# Fitting an antibody to a helical face of a DUF2059 protein

The surface this antibody covers is mostly helical and has two characters. One part is greasy, made of leucine, methionine and aromatic side chains, and next to it runs a stretch rich in glutamate. It belongs to a DUF2059 domain-containing protein from a bacterial candidate phylum, and the sequence shown may be just one domain.

Target: MDIDYSKIEAELVEELALAGLPQPKREELLGKMLEALLKRIFMDTMERLGEKGMTEYESLIETEPSEAAVGKFLEEHIPNYGAFVQDIVDQFKKDIKAVAA

Starting antibody Fv: VH: EVQLQESGPSLVKPSQTLSLTCSVTGDSVENGLWSWIRKFPGNKLEYMGYIYTFDFTRYHPSLKSRISITRDTSKNQYYLQLNSVTTEDTATYYCASRLLAVWGAGTTVTVSS VL: DIVLTQSPATLSVTPGDSVSLSCRASQSVSDYLHWYQQKSHESPRLLIKYASESLSGIPSRFSGSGSGTDFTLSINSVETEDFGMYFCQQSHSFPRTFGGGTKLEIK

In silico complex, binder last:
Amino acid sequence: MDIDYSKIEAELVEELALAGLPQPKREELLGKMLEALLKRIFMDTMERLGEKGMTEYESLIETEPSEAAVGKFLEEHIPNYGAFVQDIVDQFKKDIKAVAA
Amino acid sequence: EVQLQESGPSLVKPSQTLSLTCSVTGDSVENGLWSWIRKFPGNKLEYMGYIYTFDFTRYHPSLKSRISITRDTSKNQYYLQLNSVTTEDTATYYCASRLLAVWGAGTTVTVSS
Amino acid sequence: DIVLTQSPATLSVTPGDSVSLSCRASQSVSDYLHWYQQKSHESPRLLIKYASESLSGIPSRFSGSGSGTDFTLSINSVETEDFGMYFCQQSHSFPRTFGGGTKLEIK
């Protein structure tokens, strides 16, 4: 269930041609993009869980669960969660490229 | 040690907006689940809603059209806004931490002309 | 919404008595049922979480039992500081709901 942030950042730099920016500006922009991506992943995950799944998720997080326990919960409720997340990442990159064009 | 404290007006006129602040010490409002609850005259408690990571919120269905819960991590505060209040919104308002384990002291709000 | 019905509404006892407070849910809440105490002019205090889990700092005379729809808070040998309101609260379904409370008062 691990998101490879370094890979995503490298892909964003290449696909949006950010290498020409000064390093502080590039890092600021990538930080904002990663935060937006993580928020989109979270929001889409909650929508996919639905009302019952969201409530079960809320009960889980109140126990201070391990990352492994959260990953197991998500995989049980959203089969092939890794692919679900990858589709969101792909659409996010497409949306950003459309705006930048 | 986590502590919560509500602040805001004690009197609000009908049709106005009720705005309350919860100040948190001993933990960050950026993470975790932060709730608002109210207690009506006659000791009836109502769970109003919460704010969670990424500003995700859930609200009691009866309040959904007029409630807003927000936060300011730089001040370590979170807020309740309740629009178009009526005398039926007269209550003691509490903020509370995850699992409703720690509650603020409560603030009594009267809605009256 | 899940309705939690607490009984009795008022329980008058002498210190030293042992008592049981009932909370009944309109549908199963599994073990996602929590008990709170609220004394006069104080905020609620969490006594028992997840039906029967004790908490640090809560006297051992408080215990909880039940699952599904029928839950009990037991207080063995009530002390004078125990008088006040007791609420159950469920976190199985949204919105979370509270019972109407049981007032524990001195006889």

All structures and binding outcomes here are computational estimates, and none has been measured. Numbering runs sequentially along each chain, without a standard antibody scheme.

At the start, the heavy-chain CDR-H2 loop lies across target L38, F42, M43, M46 and M54, while arginines from both antibody chains pair with target E51, E58, E62 and E64. Each step makes one or more replacements in the baseline, meaning the best design so far.

## 1. Heavy-chain F54W

Heavy-chain F54, in CDR-H2, rests against target L38, K39 and F42. Is F54W a predicted upgrade over the baseline? No, it's a sideways move.

Tryptophan touches the same residues. The site seems to have room for the larger ring but little extra to offer it, so F54 stays.

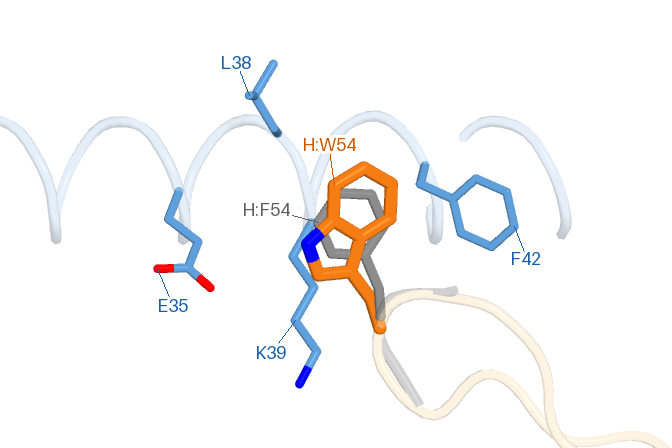
Heavy-chain F54W beside target E35, L38, K39 and F42, with the old side chain in gray, the new one in orange and the target's residues in blue. Throughout, dashed lines are the polar contacts of just the one model drawn; the text counts only contacts that most of the models share.

## 2. Heavy-chain Y50L

Heavy-chain Y50, also in CDR-H2, lies against target E58 and hydrogen bonds to it. How does Y50L stack up against the baseline on predicted binding? It comes out ahead.

Leucine hardly reaches E58, but heavy-chain Y52 now packs against that glutamate and takes over the hydrogen bond. Heavy-chain L33 also gains contact with target E62. The smaller side chain probably lets its neighbors settle closer to the helix. Y50L joins the baseline.

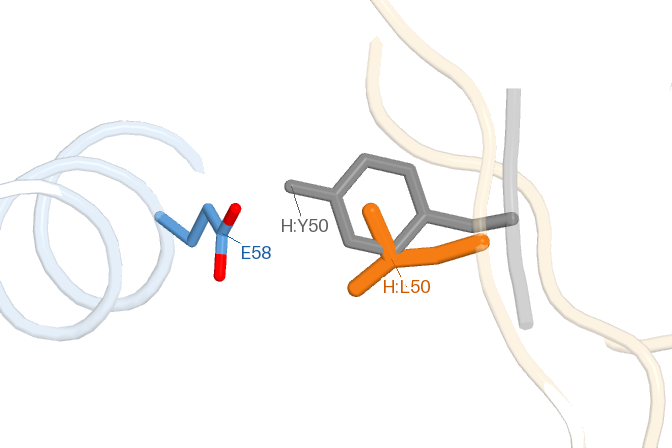
Heavy-chain Y50L next to target E58.

## 3. Heavy-chain F56L

Heavy-chain F56 sits in the greasy patch formed by target F42, M43, M46 and M54. Does the model make F56L a gain, a loss or a wash? A loss.

Leucine keeps the same partners, so the contacts alone don't explain the drop. A flat ring may fill the space among the flexible methionines better in this design. The baseline keeps F56.

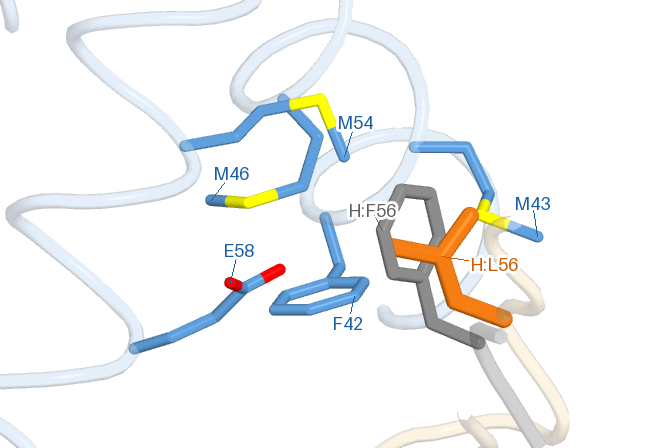
Heavy-chain F56L among target F42, M43, M46, M54 and E58.

## 4. Heavy-chain L50I/Y52F/T53G/R58K

These replacements all fall in CDR-H2. Heavy-chain L50 grazes target E58, and T53 leans on target F42. Heavy-chain Y52 touches target F42, Y57, E58 and I61, with a hydrogen bond to E58. Heavy-chain R58 forms salt bridges with target E51 and E58, hydrogen bonds to T55, and lies along M54 and E58. Is this version expected to be a better binder than the baseline? No, they're on par.

The pose shifts. Heavy-chain F52, lacking a hydroxyl, contacts target F42, M46, M54 and Y57, while I50 and G53 make little contact. Heavy-chain K58 keeps only target E51 and M54. Farther off, heavy-chain L33 and L99 trade their packing on target E62 for Y57 and E58 respectively, and heavy-chain R98 loses its salt bridge to target E64. Gains and losses appear to cancel, and none of these replacements is kept.

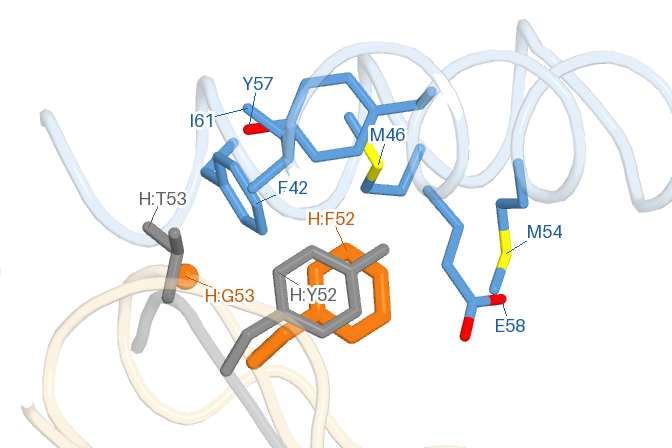
Heavy-chain Y52F/T53G with target F42, M46, M54, Y57, E58 and I61.

## 5. Heavy-chain T53I

Heavy-chain T53 has just target F42 as a partner. If we swap in T53I, is the antibody predicted to hold on any differently? Yes, its grip weakens.

Isoleucine still rests on F42 and picks up nothing new. A greasier side chain might seem to suit an aromatic neighbor, and the contacts don't show why it fares worse. Its extra bulk may sit awkwardly in the loop. T53 stays.

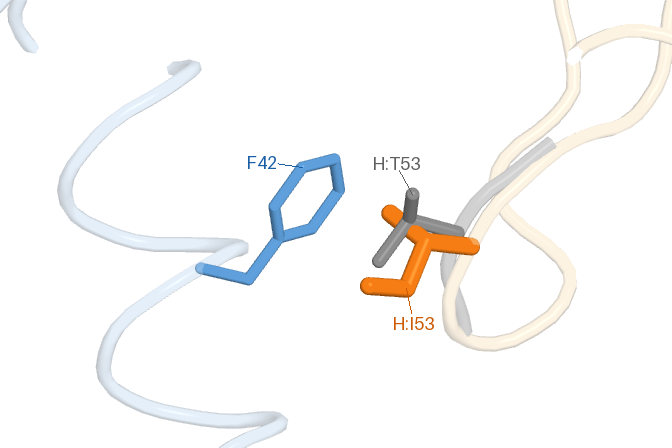
Heavy-chain T53I against target F42.

## 6. Light-chain R96K

Light-chain R96, in CDR-L3, forms a salt bridge with target E62. Is R96K an upgrade in predicted binding? Yes, it is.

Lysine preserves the salt bridge. Meanwhile, the bridge from heavy-chain R98 to target E64 disappears, as does the backbone hydrogen bond from light-chain S91 to target S59. The contacts therefore don't account for the improvement, though a slimmer, more flexible cation may fit more easily beside E62. R96K is carried forward.

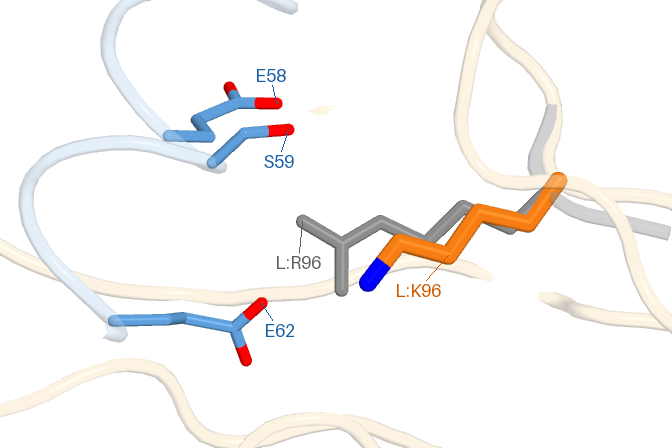
Light-chain R96K near target E58, S59 and E62.

## 7. Heavy-chain F56L/L99G with light-chain Y32K/H92N

Heavy-chain F56 occupies the methionine-rich patch, and heavy-chain L99, in CDR-H3, contacts target E62 and hydrogen bonds to it through its backbone. Light-chain Y32 now only skims target S59, and light-chain H92 skims target T55. Where does this combination stand against the baseline in the predictions? Ahead of it.

Heavy-chain L56 retains the ring's partners, G99 all but lets go of target E62, and light-chain K32 and N92 remain peripheral. Heavy-chain L50 now packs against target E58 and heavy-chain R98 against target E64, while heavy-chain Y52 exchanges target I61 for M54.

The interface may have reseated slightly, but no single replacement can take the credit. F56L was a predicted loss alone in step 3, so either its effect depends on context or the other changes outweigh it. The whole set enters the baseline.

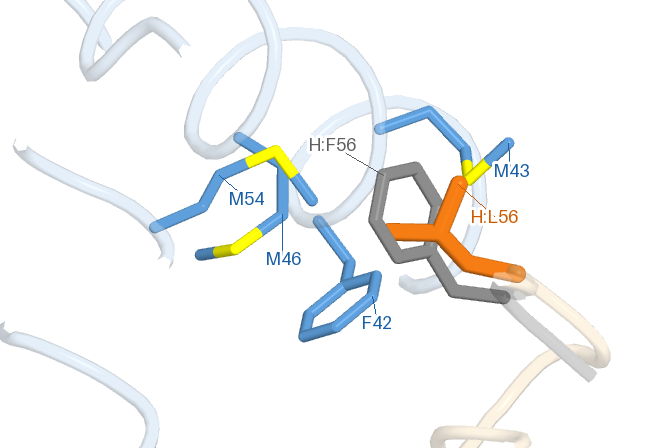
Heavy-chain F56L with target F42, M43, M46 and M54.

## 8. Heavy-chain Y52G/F54I with light-chain N92S/F94I

Heavy-chain Y52 spans target F42, M54, Y57 and E58 and hydrogen bonds to E58, while heavy-chain F54 covers target L38, K39 and F42. Light-chain N92 and F94 brush target T55, and F94 also brushes E58. Is the computed result a gain, a loss or a wash? A large loss.

The model cannot place this variant with confidence, so there are no new contacts to read. Stripping the aromatic rings from CDR-H2 is a plausible cause, especially as glycine leaves no side chain at position 52, but no replacement is isolated here. The baseline stands.

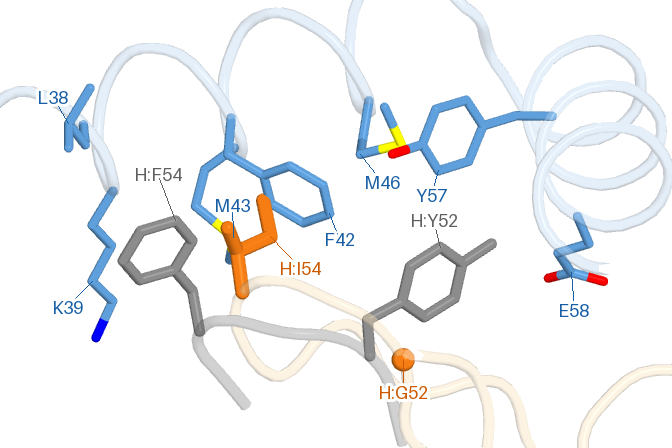
Heavy-chain Y52G/F54I, with the variant laid onto the earlier design's pose, near target L38, K39, F42, M43, M46, Y57 and E58.

## 9. Light-chain K32H

Light-chain K32, in CDR-L1, is at the very edge of contact with target S59. Should we expect K32H to make a better binder? No, the two are about equal.

Histidine is just as loosely engaged. Since it is mostly uncharged at neutral pH, the result suggests that a full positive charge matters little here. K32 remains.

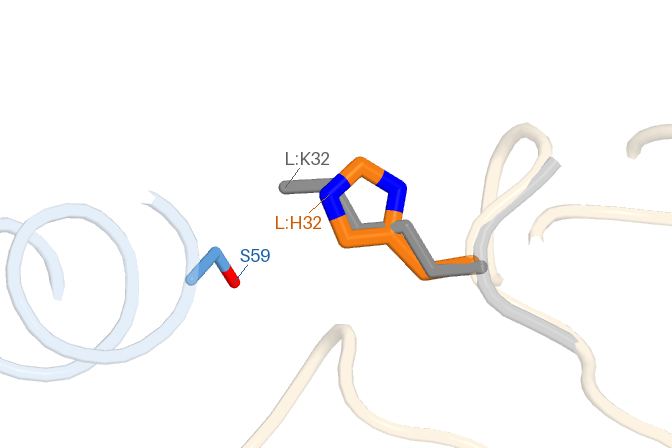
Light-chain K32H near target S59.

## 10. Light-chain K32R

The same lysine, grazing target S59, now becomes arginine. Does K32R change the modelled hold on the target? Not really, it's much as before.

Arginine can make more hydrogen bonds than lysine, but it too merely skims S59. This position appears too peripheral to tell these side chains apart, and the baseline is unchanged.

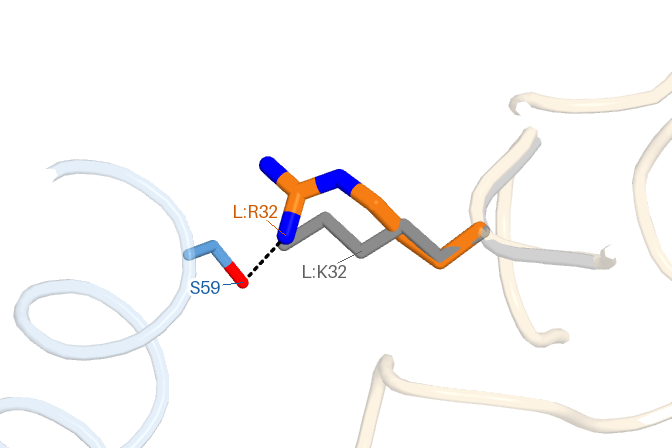
Light-chain K32R near target S59.

## 11. Light-chain S91E

Light-chain S91, in CDR-L3, lightly touches target T55 and S59. Is S91E a predicted upgrade? No, it's a steep downgrade.

The new glutamate hydrogen bonds to the backbone of target E51. Heavy-chain R58 loses its own bond to that backbone, and heavy-chain R98 no longer packs against target E64. A longer, negatively charged side chain facing so many glutamates probably pushes the antibody into a poorer position. S91 stays.

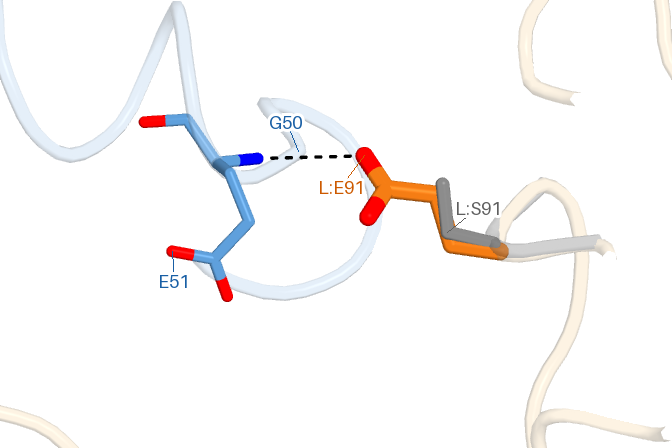
Light-chain S91E with target G50 and E51, showing the old binder laid onto the new pose.

## 12. Heavy-chain G99Y

Heavy-chain G99 makes only glancing contact with target E62. How does G99Y compare with the baseline on expected binding? It falls far behind.

No reliable pose emerges. Earlier designs accommodate leucine here, so glycine is not the only option, but a long, rigid tyrosine may be too much for the space beside the helix. G99 is retained.

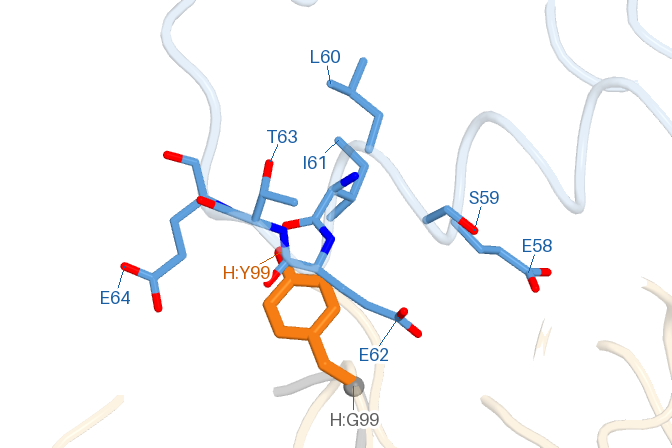
Heavy-chain G99Y, with the variant laid onto the earlier design's pose, beside target E58, S59, L60, I61, E62, T63 and E64.

## 13. Heavy-chain L56A

Heavy-chain L56 contacts target F42, M43, M46 and M54. Is L56A a predicted gain, loss or wash? A loss.

Alanine reaches only F42, leaving the methionines behind. Heavy-chain L50 also loses its packing on target E58, heavy-chain Y52 loses target M54, and heavy-chain D27 comes close to the like-charged target E64. The patch evidently needs a side chain large enough to reach across it, which may also steady the pose. L56 stays.

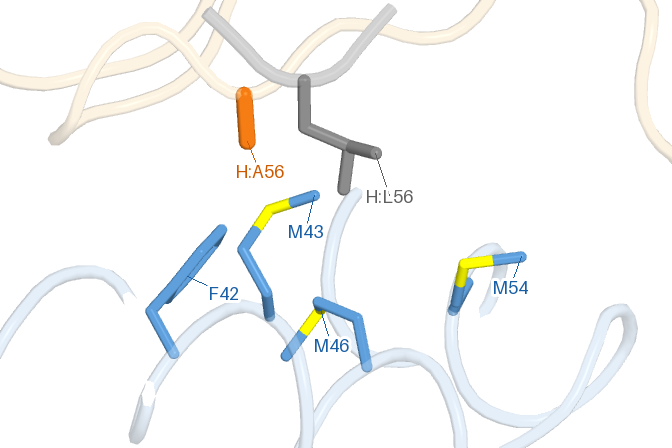
Heavy-chain L56A with target F42, M43, M46 and M54.

## 14. Light-chain N92V

Light-chain N92 scarcely meets target T55. Is the N92V version predicted to be the better binder? No, they're level.

Valine is similarly distant. With so little contact, exchanging a polar side chain for a greasy one probably has nothing to act on. The baseline keeps N92.

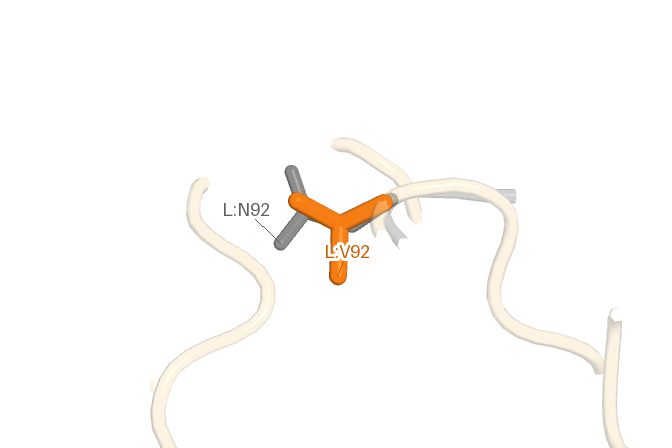
Light-chain N92V, with no target residue close enough to be drawn.

## 15. Light-chain S93D

Light-chain S93 also lies at the fringe, near target T55. With S93D swapped in, does the predicted grip change? Not appreciably.

Aspartate still only brushes T55. Unlike the glutamate at light-chain position 91, this acid is tolerated, perhaps because it stays clear of the target's own charges. S93 is kept.

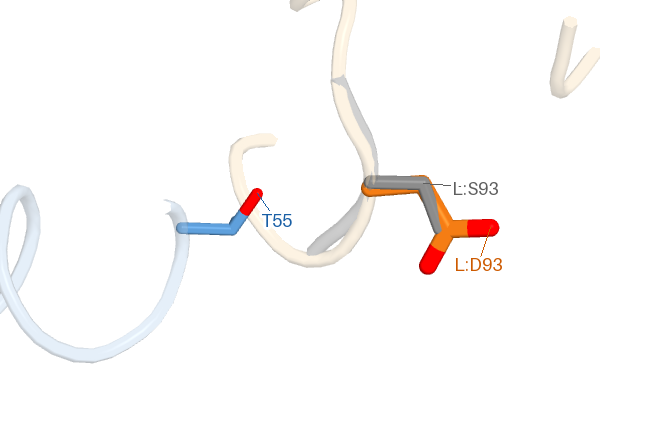
Light-chain S93D near target T55.

## What this surface asks of a binder

The best design is the baseline from step 7, carrying heavy-chain Y50L/F56L/L99G and light-chain Y32K/H92N/R96K. It is predicted to bind far better than the starting antibody, with a confidently modelled interface.

Its sequence: VH: EVQLQESGPSLVKPSQTLSLTCSVTGDSVENGLWSWIRKFPGNKLEYMGLIYTFDLTRYHPSLKSRISITRDTSKNQYYLQLNSVTTEDTATYYCASRGLAVWGAGTTVTVSS VL: DIVLTQSPATLSVTPGDSVSLSCRASQSVSDKLHWYQQKSHESPRLLIKYASESLSGIPSRFSGSGSGTDFTLSINSVETEDFGMYFCQQSNSFPKTFGGGTKLEIK

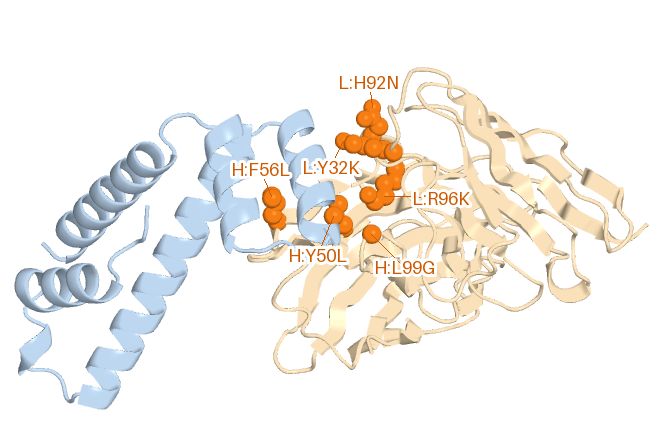
The whole final complex, with the target in pale blue, the binder in pale orange and the side chains that differ from the start as orange spheres.

The predictions favor a hydrophobic CDR-H2 over the greasy patch. That means an aromatic at heavy-chain 54 for target L38, K39 and F42, and a substantial nonpolar side chain at heavy-chain 56 for F42 and the methionines. Heavy-chain Y52 links the patch to target E58 with its ring and hydroxyl, apparently helped by leucine in place of tyrosine at position 50. Heavy-chain L33 adds packing against target E58, I61 and E62.

Along the acidic stretch, the favored design supplies positive partners: heavy-chain R58 for target E51 and E58, light-chain K96 for E62, and heavy-chain R98, whose salt bridge to E64 is present in the final model. Light-chain positions 32, 92 and 93 look permissive for the replacements tried.

The predictions argue against isoleucine at heavy-chain 53, alanine at heavy-chain 56, tyrosine at heavy-chain 99 and glutamate at light-chain 91. They also disfavor the combination that removes the rings at heavy-chain 52 and 54 along with the one at light-chain 94.